A binder for this site on a DUF6916 family protein faces a mixed chemical problem: it must cover exposed, greasy β-strands while accommodating the charged side chains and polar loops around them.

Target sequence: MTEAMVAIERFAPCVGQAFSIGDAPDGPALKLVEASPLTAHGNAVRAPFVLLFQSAHVPMLQQASYRLANPTAGTLDIFLVPVGRDAAGTLYEAVFN

Starting minibinder, 81 residues: SKNEPDVAAVFRYMYRRGRISSDPEGLKEDLKEITRMAIDFAFEAGEEEVEIDEDKVAEELHLEYGVDKDLVKEAVREVLQ

Predicted starting complex, target first:
């Protein structure tokens, strides 16, 4: 039931917080830096949104699904796409349609 | 399913983050700069060759932001020539 409720509200309170990758407590971390709605089309089954994560981890993470965890958001698999980089590290986008 | 970056996603991200001109001439120049940046990032992400699916990029920017598709394609083509 809660898995069908993956919506922006699960992540909005986590902006500024770290998400861990995998099961290792010392593994790479991603900071959630943005949670934003996207334009819904007439046949959308869920209000679409985008998450933007940032990590200074090198090398850059490949485009793939990663098991991410945060005490507030819980644990879920998120498909991350590297989309940019700035002084604080690589930016990764996750789109939920 | 492939591990290589989706160039259209890179383009969309850079458009969303960029300061975008409201006039058509400035907009075209901004789109050309975004095209150059997306190519550079794709090489940094490990691509050996970068091709841009201009139809896909134009469609995605149009759907999300209302950008004129022909203007997007023109900007991409001018960078790639």
């Amino acid at each position: 039931m809660t898995e069908a409720m993956v919506a922006i509200e699960r992540f909005a309170p986590c902006v500024g917080q770290a998400f861990s990758i995998g099961d290792a407590p010392d593994g790479p971390a991603l900071k959630l830096v943005e949670a934003s709605p996207l334009t819904a089309h007439g046949n959308a089954v869920r209000a679409p949104f985008v998450l933007l994560f940032q990590s200074a981890h090198v090398p850059m993470l490949q485009q793939a699904s990663y098991r991410l965890a945060n005490p507030t958001a819980g644990t879920l698999d998120i498909f991350l796409v590297p989309v940019g980089r700035d002084a604080a590290g690589t930016l990764y986008e996750a789109v939920f349609n | 399913s492939k591990n290589e970056p989706d160039v259209a996603a890179v383009f969309r991200y850079m458009y969303r983050r960029g300061r975008i001109s409201s006039d058509p001439e400035g907009l075209k120049e901004d789109l050309k700069e975004i095209t150059r940046m997306a190519i550079d990032f794709a090489f940094e992400a490990g691509e050996e060759e970068v091709e841009i699916d201009e139809d896909k990029v134009a469609e995605e920017l149009h759907l999300e932001y209302g950008v004129d598709k022909d203007l997007v394609k023109e900007a991409v083509r001018e960078v790639l020539q």

All structures and outcomes here are model predictions, plausible but unverified by experiment. Mutations are made in the binder, always on the template, meaning the best design so far.

## Design 1

Binder Y13 rests on target L52, V83 and L91, and E44 pairs with target R85. Claim: Y13I+E44R and the template are predicted to bind about equally. True or false?

Result: False; predicted binding is far worse, with no reliable pose. Lost aromatic packing or repulsion from target R85 could be responsible.

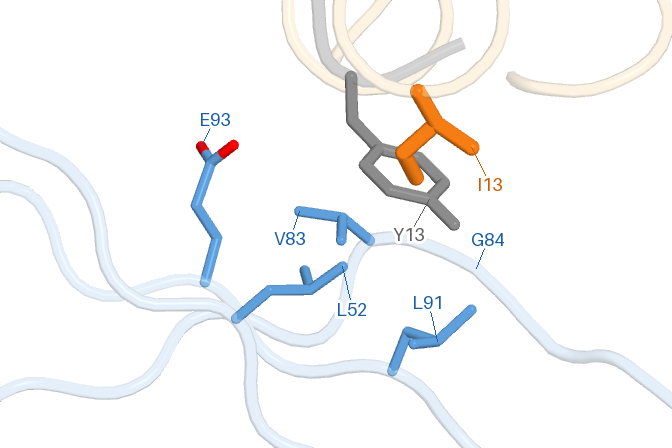
Y13I on the template's pose near target L52, V83 and L91, with the old side chain gray, the new one orange and target residues blue. Throughout, dashed lines are the polar contacts of just the one model drawn; a bond that most other predictions lack is treated as absent in the text.

## Design 2

Binder K2 only grazes target Q63. Is K2V bad news for predicted binding?

Result: No, neither good nor bad. Valine makes no lasting contact, and the lysine probably contributed little.

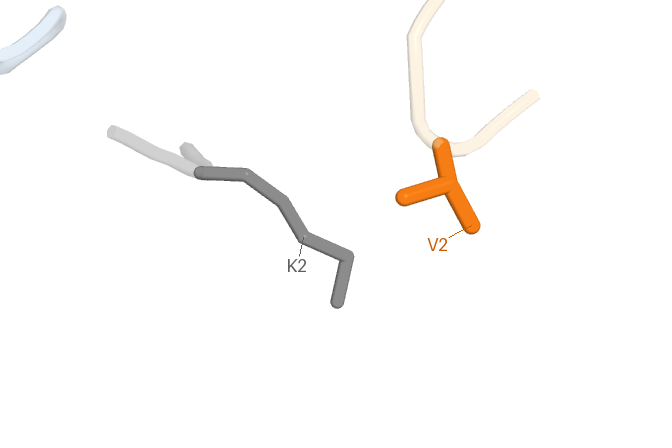
K2V, with no target residue close enough to draw.

## Design 3

Binder R12 forms a salt bridge with target E93, and Y13 covers target L52, V83 and L91. What is the predicted impact of R12H+Y13F?

Result: Binding is essentially unaffected. Histidine loses the bridge, while phenylalanine lies against target L52, V83 and E93. Neither that bridge nor the tyrosine hydroxyl appears essential in this template.

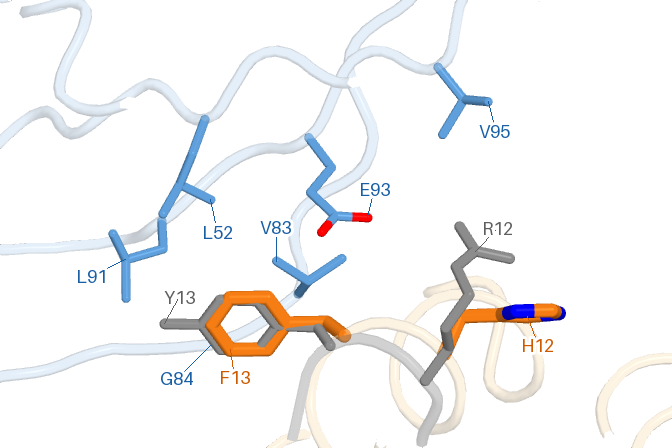
R12H+Y13F near target L52, V83, L91 and E93.

## Design 4

Binder K2 brushes target Q63, R12 pairs with target E93, and Y13 sits on the hydrophobic strands. Claim: K2E+R12K+Y13D leaves predicted binding about equal. True or false?

Result: False; it is far worse, and no dependable pose emerges. Aspartate is the likeliest culprit, placing negative charge on a greasy patch near target E93, though it is not tested alone.

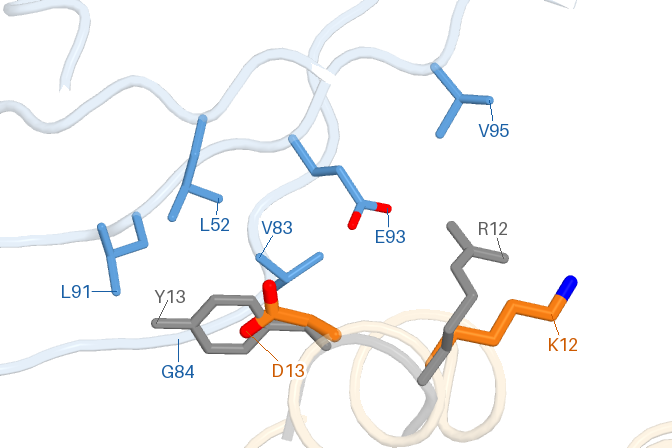
Y13D and R12K near target L52, V83, L91 and E93.

## Design 5

Binder K2 and P5 graze target Q63, P5 also grazes target P82, and R17 pairs with target E34. Is K2R+P5N+R17V bad news for predicted binding?

Result: No, it changes little. The new loop residues only skim target Q63, and valine loses the salt bridge. Added packing by binder R12, R16 and E44 may compensate.

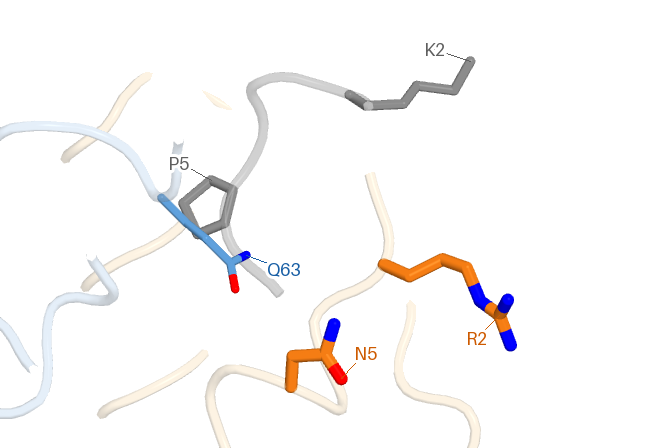
K2R and P5N near target Q63.

## Design 6

Binder E44 forms a salt bridge with target R85. How does E44S affect predicted binding strength?

Result: It stays about the same. Serine hydrogen-bonds to target R85, suggesting that a neutral polar partner suffices.

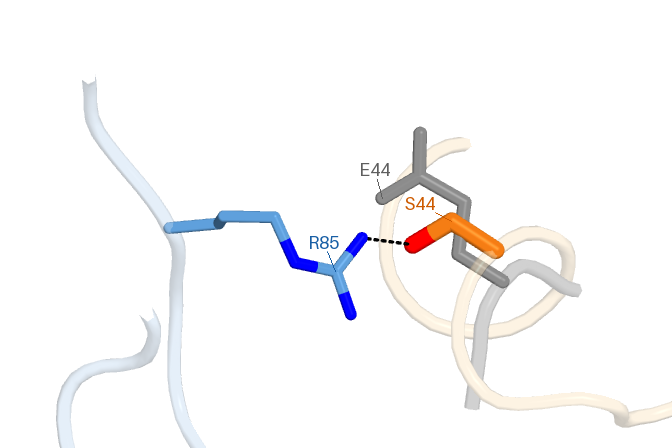
E44S beside target R85.

## Design 7

Binder E47, in a loop, has no consistent target contact. Claim: the E47A variant and the template are predicted to bind about equally. True or false?

Result: False; predicted binding is far better, and this becomes the template. Alanine makes no steady contact either. Binder L63 gains packing on target T39 and R16 loses its bridge to target E93, but these changes do not explain so large a gain.

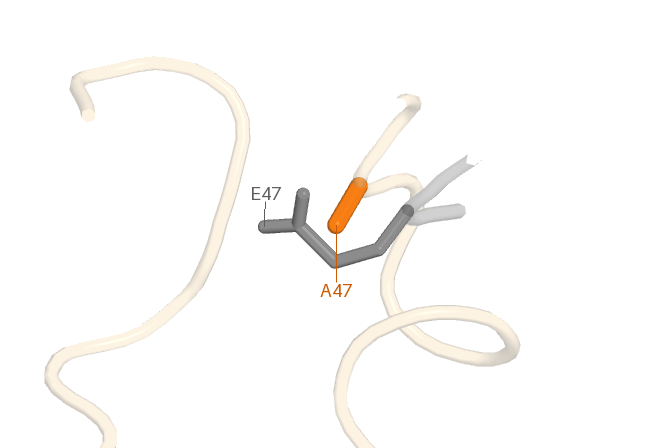
E47A, with no target residue close enough to draw.

## Design 8

Binder D40 has no steady partner, F41 covers target M60, P82, V83 and G84, and E64 packs on target L38 and T39, hydrogen-bonding to the latter. Is D40E+F41W+E64A bad news for predicted binding?

Result: No, it is good news, and all three mutations join the template. Tryptophan extends the packing to target R85 and T90 and hydrogen-bonds to the target P82 backbone. Binder A64 holds target T39 through its backbone, while E40 remains unpaired. The larger ring and its NH plausibly help, though the credit cannot be divided.

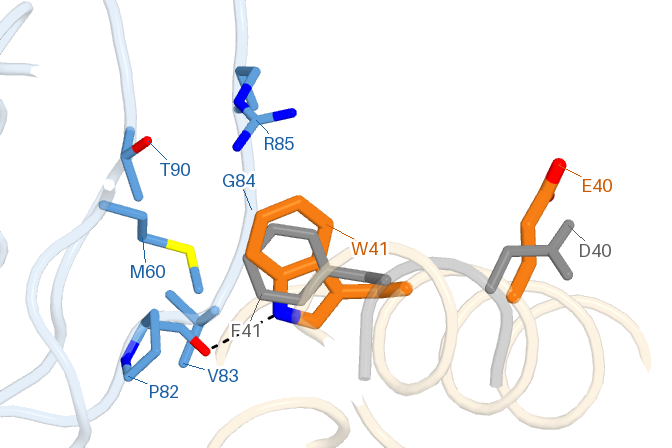
F41W and D40E, with target M60, P82, V83, G84, R85 and T90.

## Design 9

Binder E4 now makes only glancing contact with target Q63. What does E4R do to predicted binding strength?

Result: It decreases. The new residue makes a backbone hydrogen bond to target Q63, but binder P5 loses its packing on target P82. The loop may sit less favorably.

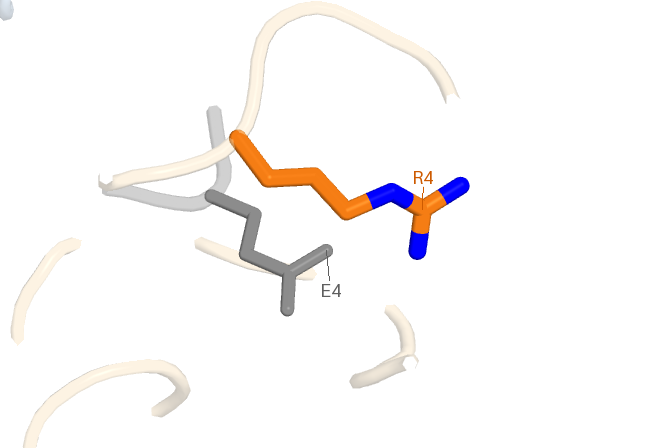
E4R, with no target residue close enough to draw.

## Design 10

Binder D6 makes a backbone hydrogen bond to target Q63 and touches target V81, while A64 lies along target L38 and T39. Claim: D6Y+A64G leaves predicted binding about equal. True or false?

Result: False; it is worse. Tyrosine adds packing on target Q63 and F79, but binder G64 loses the bonds to target T39, and W41 its bond to target P82. Glycine may loosen the third helix.

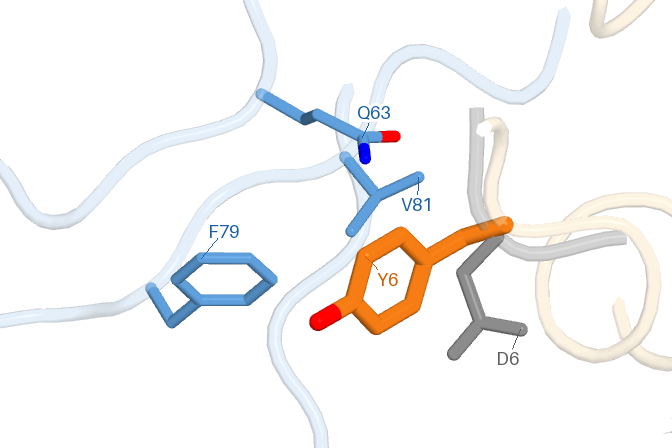
D6Y near target Q63, F79 and V81.

## Design 11

Binder E4 skims target Q63, W41 spans target M60, P82 through R85 and T90, and L63 touches target H41. Is E4T+W41L+L63Q bad news for predicted binding?

Result: Yes, very bad. Binder T4 still only skims the target and Q63 has no stable contact. Leucine reaches just target M60, V83 and G84, and its reduced coverage and missing hydrogen bond probably contribute.

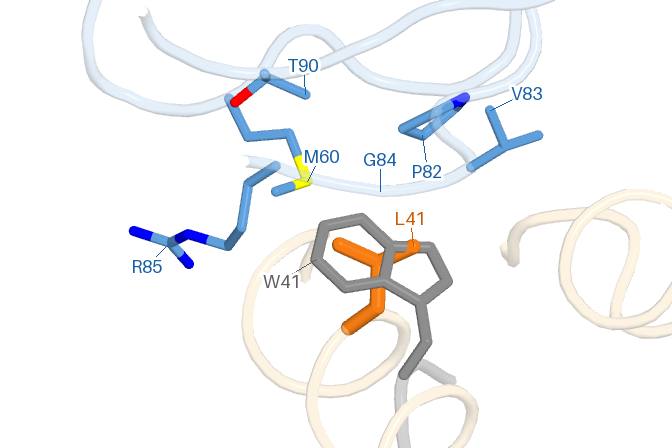
W41L near target M60, P82, V83, G84, R85 and T90.

## Design 12

Binder N3 grazes target Q62, D6 contacts target Q63 and V81, and W41 covers the patch around target P82. What is the predicted impact of N3L+D6K+W41F?

Result: Binding strength falls sharply. Binder L3 finds no partner, K6 loses the backbone bond to target Q63, and F41 loses target R85, T90 and the bond to P82. Phenylalanine served in earlier templates, so the loop mutations may share the blame.

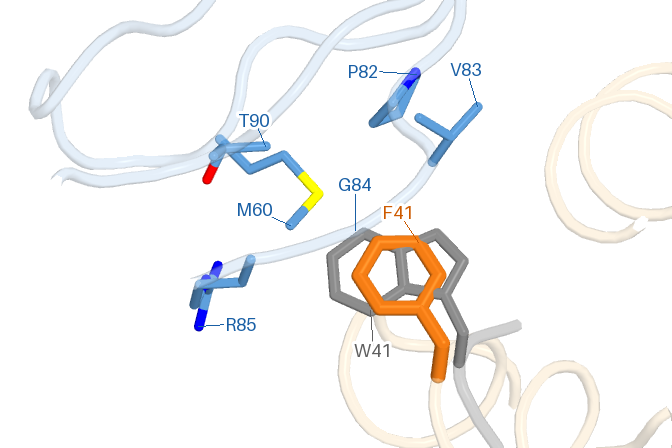
W41F near target M60, P82, V83, G84, R85 and T90.

## Design 13

Binder N3 lightly brushes target Q62, and A9 touches target V81. Claim: N3K+A9Y and the template are predicted to bind about equally. True or false?

Result: False; the variant is predicted to bind better and becomes the template. Tyrosine spreads across target Q63, F79 and V81, while binder K3 packs on target Q63 and pairs with it backbone to backbone. Broader hydrophobic coverage and a better anchored loop may both help.

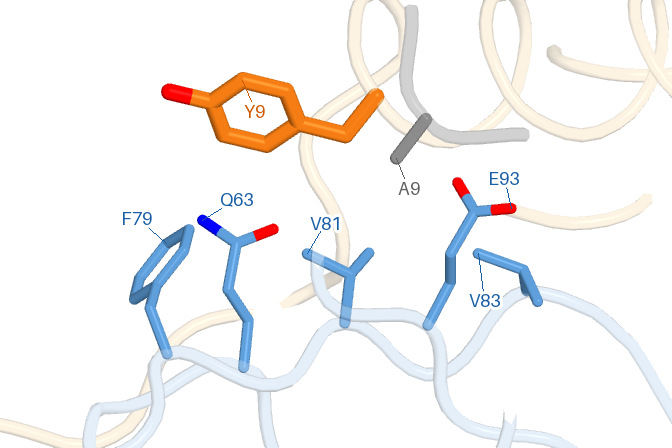
A9Y near target Q63, F79 and V81.

## Design 14

Binder R12 pairs with target E93 and lies on target V95, while Y65 grazes target L38 and H41. Is R12K+Y65G bad news for predicted binding?

Result: Yes, the loss is large. Neither new residue holds a contact, the pose shifts, and binder Y13 leaves target L52. Since the starting design tolerates losing this arginine, glycine destabilizing the helix is also a candidate.

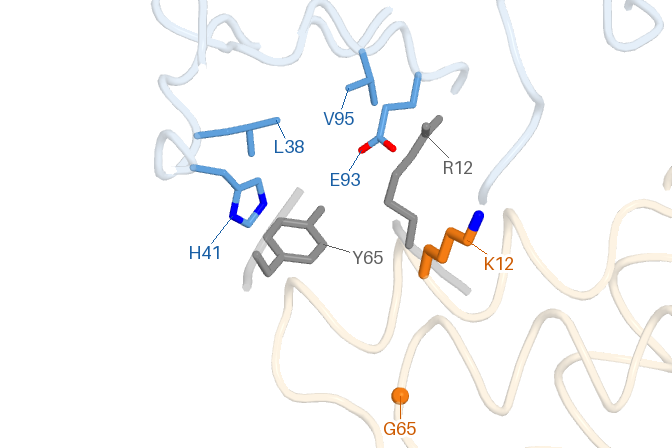
R12K+Y65G near target L38, H41, E93 and V95.

## Design 15

Binder E4 skims target Q63, D6 hydrogen-bonds to it through the backbone, and L63 now touches target N97. How does E4D+D6Q+L63F affect predicted binding strength?

Result: It decreases. Phenylalanine keeps the contact with target N97, but binder K3 and Q6 no longer hydrogen-bond to target Q63, and K2 and P5 lose their packing. A loosened N-terminal loop is the likely cost.

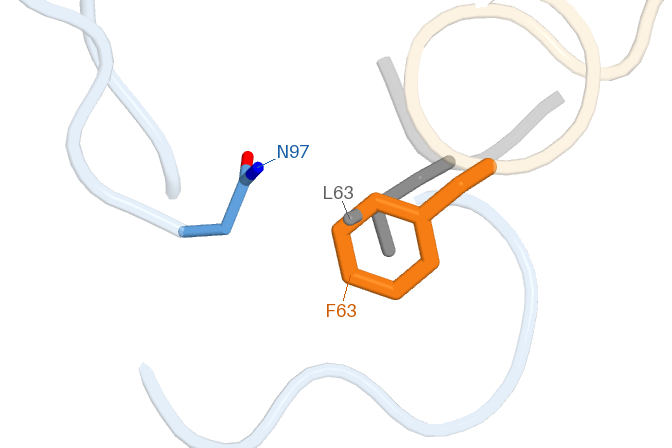
L63F beside target N97.

## Design 16

Binder R16 forms salt bridges with target E34 and E93 and rests on target V50. Claim: R16L leaves predicted binding about equal. True or false?

Result: False; it is far worse, with no trustworthy pose. This mutation stands alone, so the position matters. Leucine presumably crowds the acidic side chains without offering a countercharge.

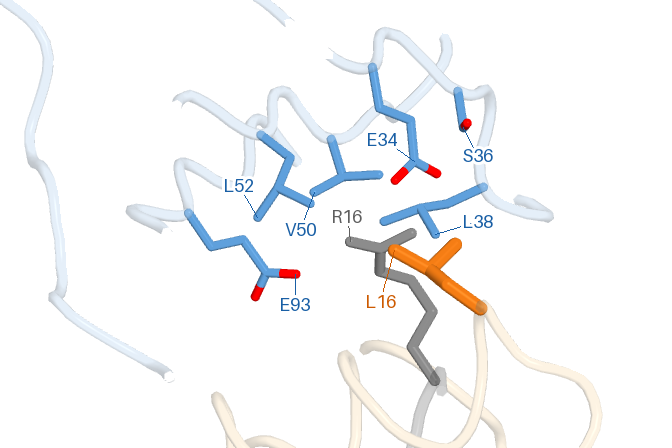
R16L on the template's pose near target E34, V50 and E93.

## Design 17

Binder E4 and D6 meet target Q63, and R12 contacts target E93 and V95. Is E4D+D6Q+R12M bad news for predicted binding?

Result: Yes, much worse binding is expected. Methionine packs on target L38 and V95 but cannot form the salt bridge, and the loop again loses its hydrogen bonds to target Q63. The drop exceeds that of design 15, which shares the loop mutations, hinting that R12 matters in this template.

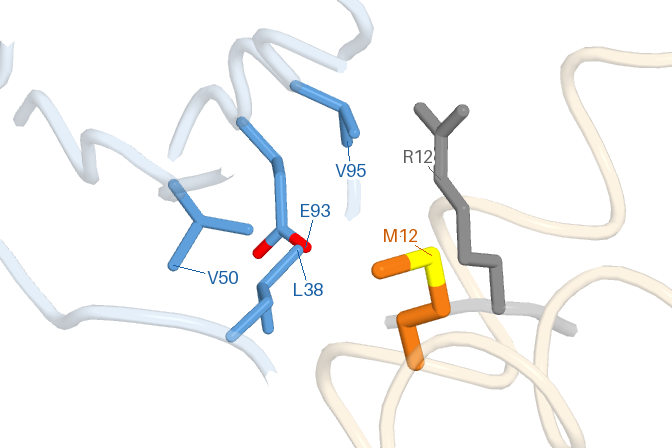
R12M near target L38, V50, E93 and V95.

## What the target wants

Design 13 is the overall best, carrying N3K+A9Y+D40E+F41W+E47A+E64A. It is predicted to bind far better than the start, with a confidently modelled interface.

Final sequence: SKKEPDVAYVFRYMYRRGRISSDPEGLKEDLKEITRMAIEWAFEAGAEEVEIDEDKVAEELHLAYGVDKDLVKEAVREVLQ

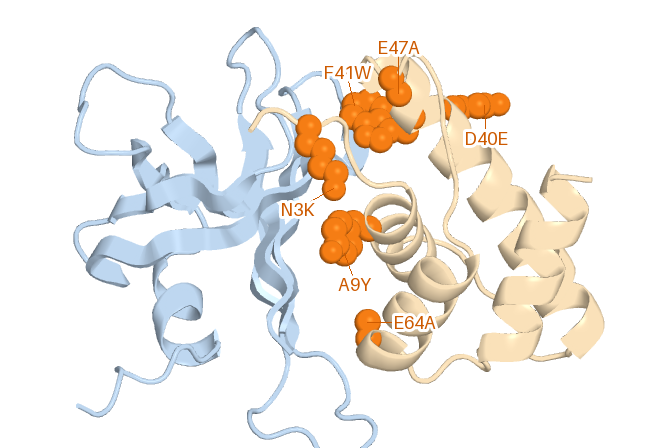
The final complex, with the target pale blue, the binder pale orange and side chains that differ from the start as orange spheres.

The predictions favor aromatic side chains over the target's hydrophobic surface: binder Y9 on target F79 and V81, tyrosine or phenylalanine at binder 13 on target L52 and V83, and binder W41 spanning target M60 and P82 through R85. Most evidence for these comes from combined mutations.

The clearest charge preference is for binder R16 between target E34 and E93, with R12 a probable helper. Binder R17 appears replaceable, and position 44 accepts glutamate or serine opposite target R85. Alanine is strongly favored over glutamate at binder 47, for reasons the contacts leave open.

The predictions also favor an N-terminal loop that keeps binder K3 and D6 bonded to target Q63. They caution against leucine at binder 16 and arginine at 4 and, less certainly, against nonaromatic residues at 13, smaller side chains at 41 and glycine in the third helix.